# Mutating a minibinder against an Agromyces PAS domain

The target is a PAS domain-containing protein from Agromyces.

Target sequence: MMRITDLEPFKNVPFYLWVKDATGTYLWGSERMDRFAGGSVQGRTDADFGPAAESPETAATLEANDRHVLDSGEPLYTHEQIEGAGDVSVCKWPGELDGEPVTFGISFAVPGD

Starting binder sequence: MKRKLNEYQIRFYRIILDPLDSWIRKLEEEIEYARRRKDKKEGERALRIYRALLKEAKEFKKWWKKVKKEYE

Computed backbone of the complex, before any changes:
Amino acid sequence: MMRITDLEPFKNVPFYLWVKDATGTYLWGSERMDRFAGGSVQGRTDADFGPAAESPETAATLEANDRHVLDSGEPLYTHEQIEGAGDVSVCKWPGELDGEPVTFGISFAVPGD
Amino acid sequence: MKRKLNEYQIRFYRIILDPLDSWIRKLEEEIEYARRRKDKKEGERALRIYRALLKEAKEFKKWWKKVKKEYE
């Protein structure tokens, strides 16, 4: 069974790596995720930090994609537009952490212009 | 220094390589398109951005290969 402490070796990856529970609450984020959020993402939602806090449409899209992954049990590869920050290329996939269903994700900035 | 990854960490490592490889392929594709538009200043700006991102992604793969070796 994967535990949250198993994520330690991935803390300092050079991109956005994260995990959310079934309610959309962040359980863990890479150091780059925490820096983007201005502090630990743990216990927060997309609506609590970054450009998504200023855009209900952005937060709703991110949450809908997380819901889709959990409901379908299939990974999602897509671009998500983050108002004010540009697009990200994202892979989200379902799994379990500490015995609970979660959505994992990895995000990359999409080059603009 | 030596520290083994457990079976769940190894599986997680493998999962994140697929999106990273897809991202690298996408960046290589975008670089190729930007090179073909070399007459435009837009192409030159895009090349700088895409090449920097590609370098970062490739450096992460090298870093992770080193980390995995240390944990085996």
């Amino acid at each position: 069974m994967m535990r949250i402490t198993d994520l330690e070796p991935f803390k300092n990856v050079p991109f956005y790596l994260w995990v959310k529970d079934a309610t959309g609450t962040y359980l863990w984020g890479s150091e780059r995720m925490d820096r983007f959020a201005g502090g630990s993402v743990q216990g927060r939602t997309d609506a609590d930090f970054g450009p998504a806090a200023e855009s209900p449409e952005t937060a709703a899209t991110l949450e809908a994609n997380d819901r889709h992954v959990l409901d379908s049990g299939e990974p999602l590869y897509t671009h998500e537009q983050i108002e004010g920050a540009g697009d990200v290329s994202v892979c989200k996939w379902p799994g379990e952490l500490d015995g609970e269903p979660v959505t994992f994700g990895i995000s990359f900035a999409v080059p603009g212009d | 220094m030596k520290r083994k990854l457990n079976e769940y960490q190894i599986r997680f490592y493998r999962i994140i390589l697929d999106p990273l490889d897809s991202w690298i392929r996408k960046l290589e594709e975008e670089i190729e398109y930007a090179r073909r538009r070399k007459d435009k200043k837009e192409g030159e700006r895009a090349l700088r951005i895409y090449r920097a991102l590609l370098k970062e992604a490739k450096e992460f793969k090298k870093w992770w290969k080193k980390v995995k070796k240390e944990y085996e």

None of these binders has been made or assayed, so every structure and binding effect here is a prediction.

## 1. Q9K and Y71L

The first variant changes binder Gln9 in helix 1 and Tyr71 near the end of helix 2. The starting design, our reference for now, has no reliable pose, so neither has contacts we can assign. Predicted binding stays about level, and the pose remains unresolved. We keep the reference.

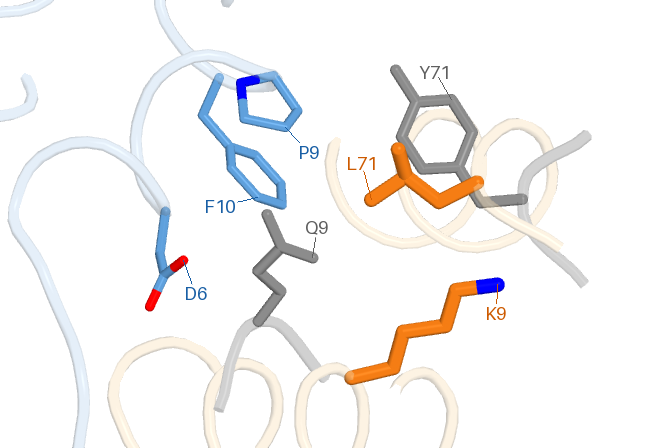
Q9K and Y71L near target Asp6, Pro9 and Phe10, with old side chains gray, new ones orange and target residues blue. In every panel, a dashed line is a polar contact in that particular model; some don't hold up in repeat predictions, and the text doesn't count them.

## 2. Q9L and L27M

Binder Gln9 becomes leucine and Leu27 becomes methionine, both in helix 1 and without known partners. The pair is computed to be neutral. The binder still has no dependable placement, and neither mutation is kept.

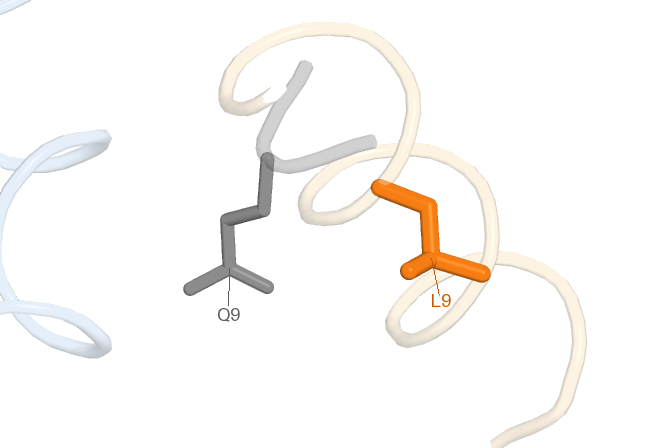
Q9L, with the old binder overlaid on the new pose and no target residue near enough to draw.

## 3. Y13L

Binder Tyr13 in helix 1, whose contacts are also undefined, trades its ring for leucine. By the model, the variant is about as likely to bind as the reference. Its pose stays uncertain, and tyrosine remains.

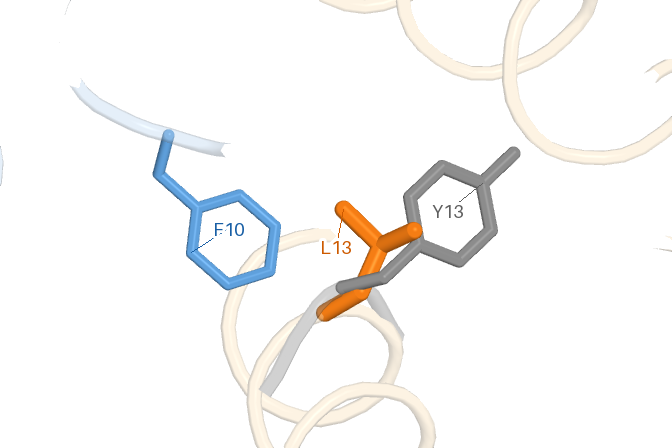
Y13L beside target Phe10.

## 4. W23F and E56W

This variant shrinks binder Trp23 in helix 1 and puts tryptophan in place of Glu56 in helix 2, again with no contacts to go on. The result is a predicted loss, and both are dropped. Without a trustworthy pose, there is no structural explanation.

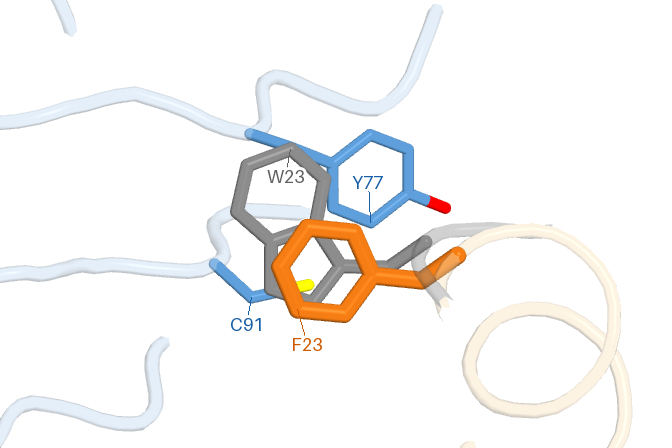
W23F near target Tyr77 and Cys91, with the old binder overlaid on the new pose.

## 5. N6W and R45Q

Binder Asn6 lies in the loop before helix 1 and Arg45 in helix 2, neither with an assigned partner. Changing them to tryptophan and glutamine is computed to be unfavorable. The placement is too uncertain to say why, and the reference stands.

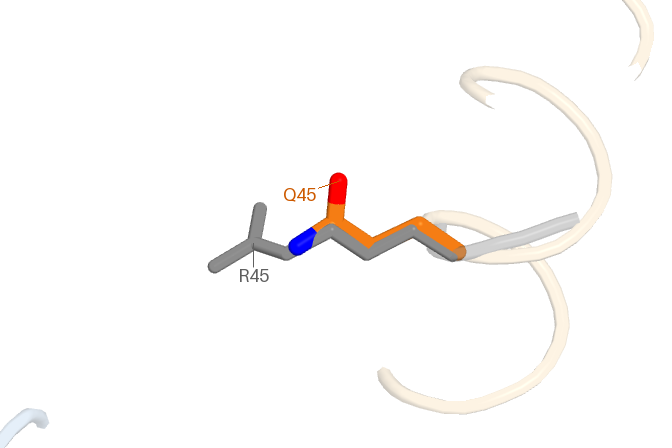
R45Q, with the old binder superposed on the new pose and no target residue within drawing range.

## 6. F12I and I16W

These mutations move aromatic bulk one turn along helix 1, from binder position 12 to 16, where contacts are likewise unknown. There is no appreciable predicted gain or loss. The pose is still unsettled, and we stay with the starting design.

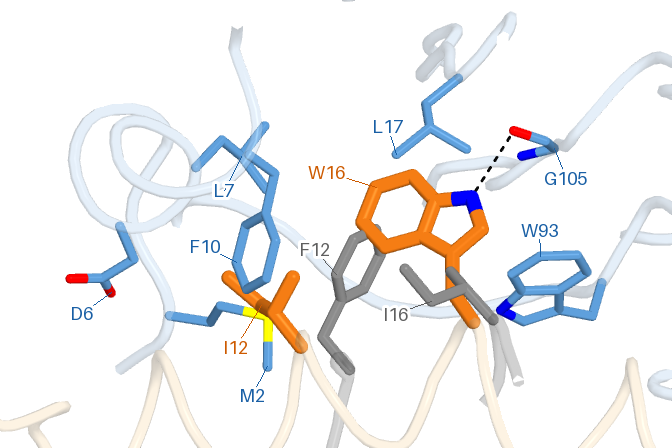
F12I and I16W among target residues including Met2, Leu7, Phe10, Leu17 and Trp93.

## 7. E56Q

Binder Glu56 in helix 2, with no defined contacts, exchanges its carboxylate for an amide. The predicted gain is large, and this variant becomes the reference.

The binder now has a credible pose, with Gln56 against target Phe15 and Phe108. A neutral amide is probably cheaper to bury beside these rings than an acid of the same size. E56W also removes the charge, yet belongs to an unfavorable pair, so size may matter too, although W23F clouds that comparison.

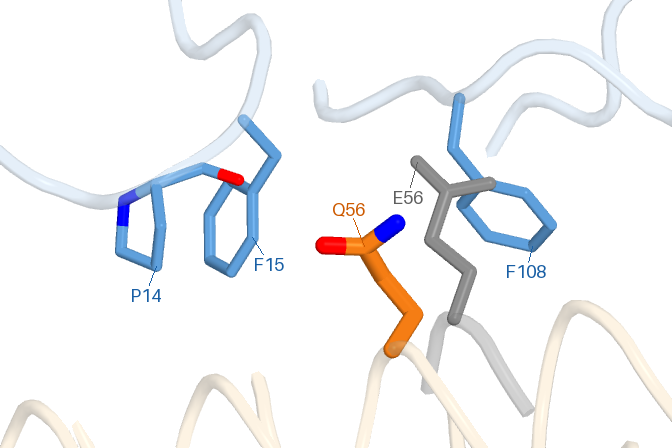
E56Q near target Pro14, Phe15 and Phe108, with the old binder overlaid on the new pose.

## 8. Q9K and W63I

Binder Gln9 hydrogen-bonds to the backbone of target Asp6 and rests against Asp6 and Pro9. Binder Trp63, in helix 2, covers target Pro9, Phe10, Asn12, Val13 and Pro14, and bonds to the Asn12 backbone. With lysine and isoleucine in their places, the design is far less likely to bind, by the model.

The defined pose disappears, and both mutations are discarded. Isoleucine offers neither the indole's broad face nor its hydrogen bond, and lysine may replace the amide poorly. Either could be responsible.

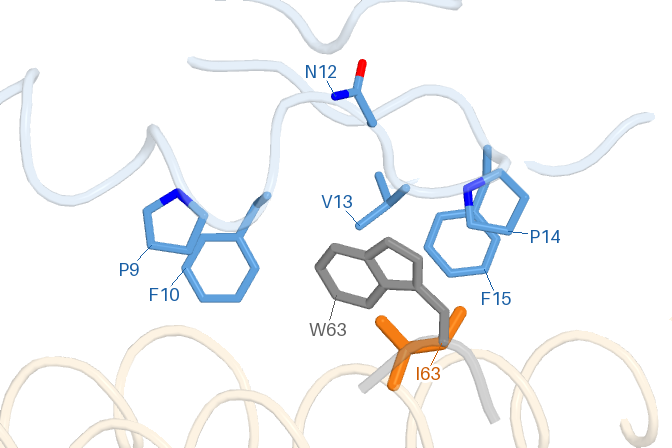
W63I with target Pro9, Phe10 and Asn12 through Phe15.

## 9. W23K

Lysine replaces binder Trp23, which lies across target strand residues Tyr77, Thr78, Ser89 and Val90. The mutation is computed to be neutral, so the reference is unchanged. Lys23 touches target Tyr77 and Cys91, suggesting that its aliphatic stem can supply enough packing without a ring.

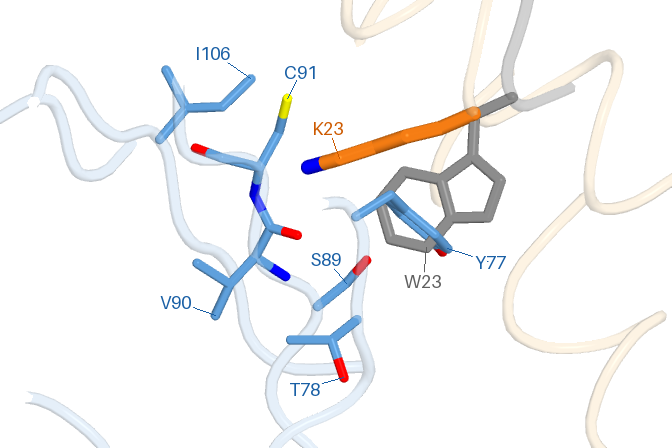
W23K against target Tyr77, Thr78, Ser89, Val90, Cys91 and Ile106.

## 10. P19I and F60Y

Binder Pro19, within helix 1, touches target Tyr77, while binder Phe60 in helix 2 meets target Val13 and Phe15. Changing them to isoleucine and tyrosine brings a large predicted gain, and both enter the reference.

Ile19 reaches target Cys91 and Trp93, and Tyr60 keeps its predecessor's partners. Binder Trp23 picks up target Ile106, and target Phe108 now meets binder Ile49 instead of Gln56. Replacing proline plausibly regularizes the helix while presenting a branched hydrophobe to the sheet, but its contribution cannot be separated from that of F60Y.

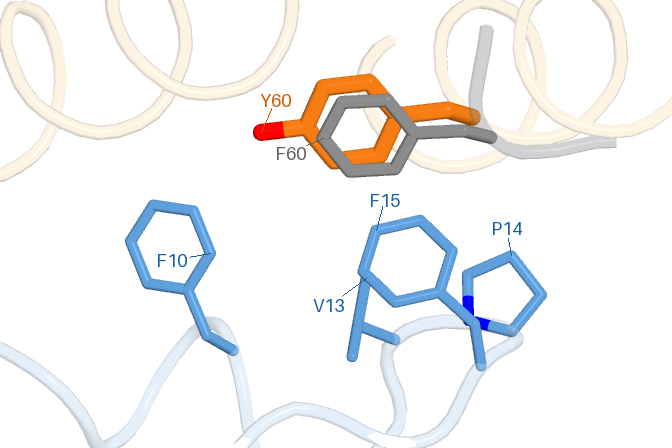
F60Y beside target Phe10, Val13, Pro14 and Phe15.

## 11. Y33E and L53F

Binder Tyr33 in helix 1 has no persistent target contact, and Leu53 in helix 2 sits against target Phe108. Substituting glutamate and phenylalanine is computed to be unfavorable, and neither is retained.

Phe53 instead meets target His79, Asp87, Val88, Ser89 and Val110. Binder Arg45 leaves target His79, and binder Arg48 loses its hydrogen bond to the target Pro111 backbone. The larger ring may displace its neighbors even as it touches more surface, though Y33E could also affect the binder's own fold.

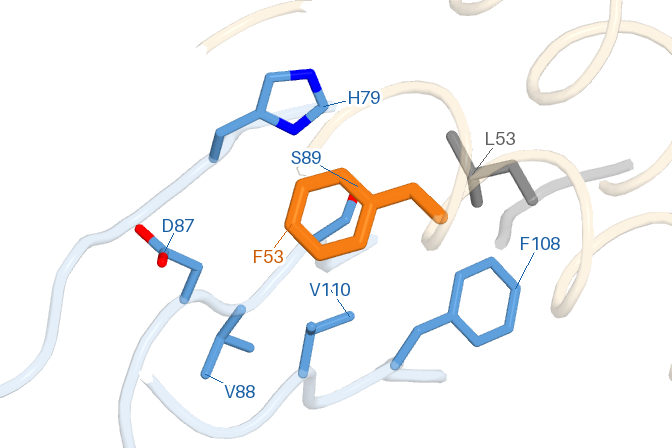
L53F near target His79, Asp87, Ser89, Phe108 and Val110, with the old binder superposed on the new pose.

## 12. K26P and Y60R

Binder Lys26 in helix 1 leans on target Tyr77, and binder Tyr60 on target Val13 and Phe15. Proline and arginine at these positions produce a large predicted loss, so the reference holds.

Pro26 makes no lasting contact, Arg60 lies against target Phe15 and Phe108, and binder Arg45 loses its salt bridge to target Asp87. Both a proline inside a helix and a charge on a hydrophobic patch are plausible costs.

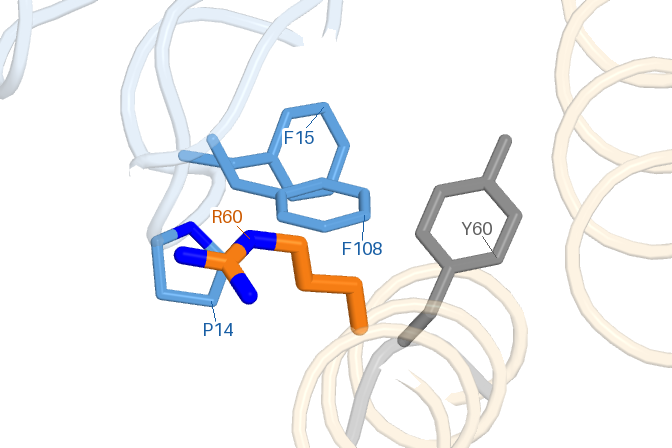
Y60R near target Pro14, Phe15 and Phe108, with the old binder overlaid on the new pose.

## 13. W23K and Y71R

Binder Trp23 now spans target Tyr77, Ser89, Val90, Cys91, Ile106 and Phe108, while binder Tyr71 touches target Pro9. With lysine and arginine there, the variant is more likely to bind, by the model, and becomes the reference.

Lys23 lies along target Tyr77, Cys91 and Phe108 and hydrogen-bonds to Ser89. Arg71 keeps the Pro9 contact. The new bond may help, as may added positive charge facing an acidic target. W23K alone is neutral in variant 9, so the gain could reflect Y71R, the changed background or the combination.

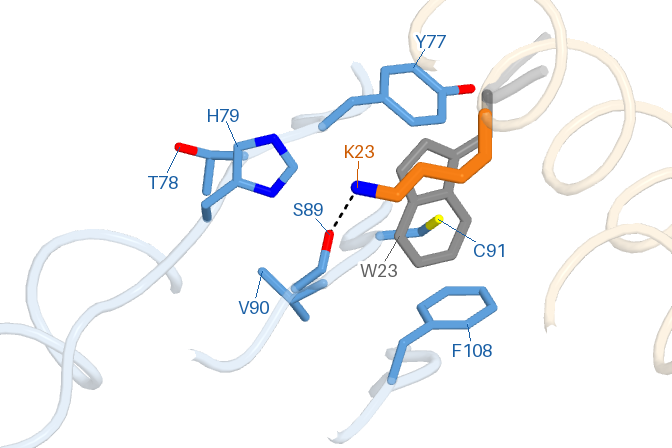
W23K among target residues including Tyr77, Ser89, Cys91 and Phe108.

## 14. L5K and I16Q

Binder Leu5, in the opening loop, contacts target Pro9, and binder Ile16 in helix 1 nestles against target Leu17 and Trp93. Replacing them with lysine and glutamine gives a predicted loss, and both are set aside.

Lys5 shifts to target Thr5, and binder Asn6 and Gln9 lose their hydrogen bonds to target Asp6. Gln16 keeps the same neighbors but puts an amide on a nonpolar surface. The disturbed loop, the polar burial or both could account for the result.

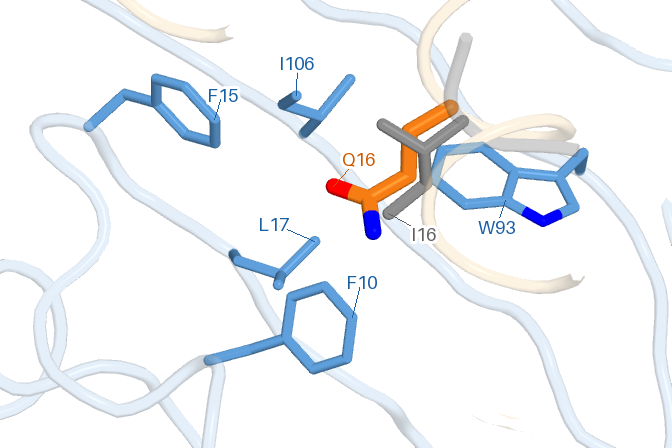
I16Q with target Phe10, Phe15, Leu17, Trp93 and Ile106.

## 15. E30D and R45L

Binder Glu30 in helix 1 touches and hydrogen-bonds to target His79, whereas binder Arg45 only grazes target Asp87 and Asp113. Aspartate and leucine leave predicted binding essentially unchanged and are not adopted. Asp30 preserves the hydrogen bond and Leu45 has no regular partner, so little of value seems to be given up.

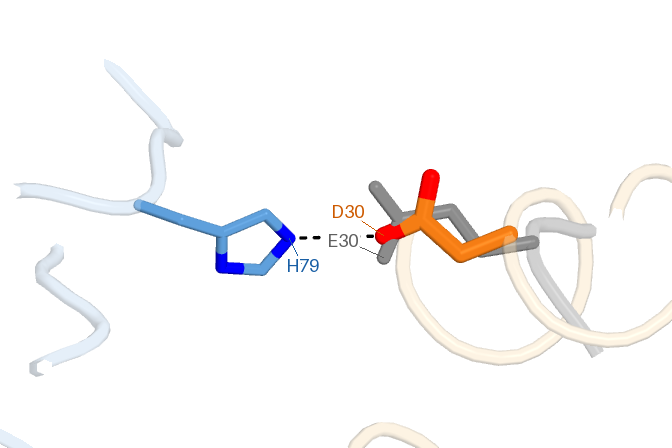
E30D beside target His79.

## 16. Y8M

Binder Tyr8, early in helix 1, lies against target Met1 and Met2 and hydrogen-bonds to the Met1 backbone. Methionine here is computed to be neutral, and tyrosine stays. Met8 retains the packing without the bond, which suggests that this bond to the target's terminus adds little.

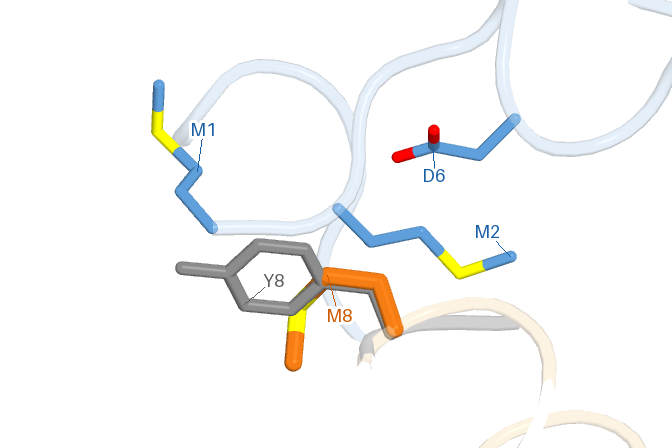
Y8M near target Met1, Met2 and Asp6.

## 17. K23Q and E30Y

Binder Lys23 bonds to target Ser89 amid Tyr77, Cys91 and Phe108, and binder Glu30 bonds to target His79. By the model, a variant with glutamine and tyrosine there is about equally likely to bind, so we keep the reference.

Gln23 retains only Tyr77, and Tyr30 has no stable contact. Packing gained elsewhere, including binder Phe12 on target Trp93 and binder Ile49 on target His79, may compensate. Neither hydrogen bond appears indispensable.

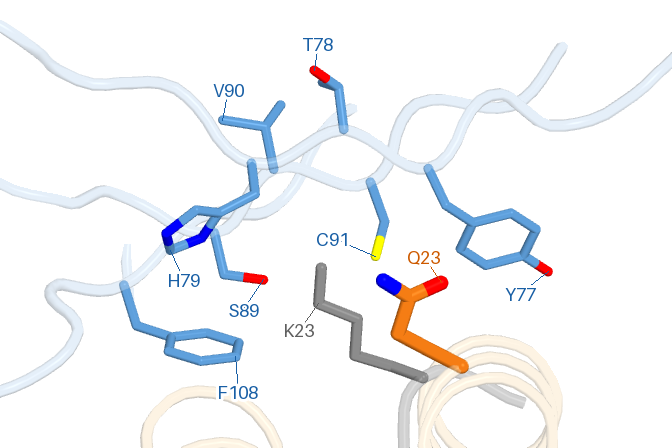
K23Q with target residues including Tyr77, His79, Ser89, Cys91 and Phe108.

## 18. I19M and W63R

Binder Ile19 fits against target Pro75, Tyr77, Cys91 and Trp93, while binder Trp63 now touches just target Val13 and Pro14. Methionine and arginine yield no clear predicted change, and neither is carried forward.

Met19 keeps all those partners except Cys91, and Arg63 holds on to Pro14. Binder Ile16 and Tyr60 gain contact with target Ile106, perhaps offsetting the losses. Tryptophan at 63 therefore seems replaceable in this background, which cautions against blaming W63I alone for variant 8.

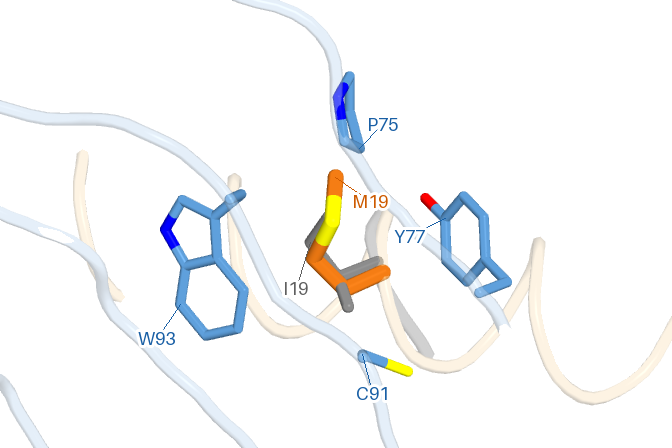
I19M against target Pro75, Tyr77, Cys91 and Trp93.

## The final design and what the target wants

The best design is variant 13, carrying P19I, W23K, E56Q, F60Y and Y71R. By the model, it is far more likely to bind than the start, and its interface is predicted with confidence.

Final binder sequence: MKRKLNEYQIRFYRIILDILDSKIRKLEEEIEYARRRKDKKEGERALRIYRALLKQAKEYKKWWKKVKKERE

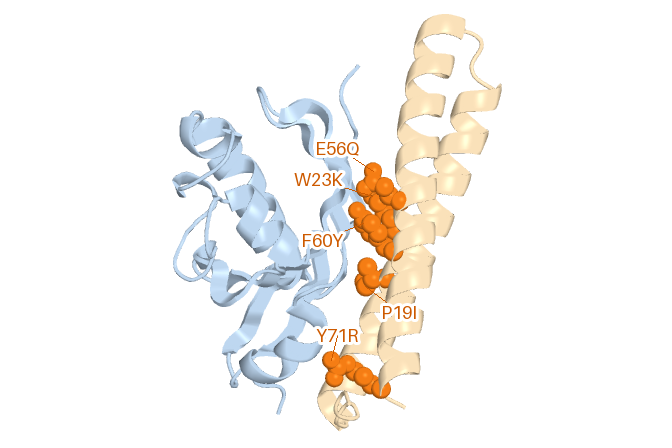
The final complex, with the target pale blue, the binder pale orange and side chains that differ from the start as orange spheres.

The predictions favor two helices presenting a largely hydrophobic face. On helix 1, binder Phe12 meets target Met2, Leu7, Phe10 and Phe104, while binder Ile15, Ile16, Ile19 and Leu20 cover the sheet around target Leu17, Cys91, Trp93 and Ile106. Position 19 appears suited to isoleucine or methionine. On helix 2, aromatic Tyr60 and Trp64 cover the patch formed by target Phe10, Val13, Phe15 and Phe108. The clearest single preference is for neutral glutamine over glutamate at binder position 56, where it finally sits against target Phe108 and bonds to the Ala109 backbone.

Around this core, the predictions favor keeping binder Leu5 on target Pro9, and the amides of binder Asn6 and Gln9 by target Asp6. Lysine at 23 and arginine at 71 are favored as a pair, though position 23 also accommodates tryptophan or glutamine against target Tyr77. Binder positions 8, 30, 45 and 63 tolerate some substitution in the final background.

The warnings come from paired mutations and are less certain. The predictions argue against proline within helix 1, polar replacements at binder positions 5 and 16, a charge at 60, extra bulk at 53, and the combination of Q9K with W63I.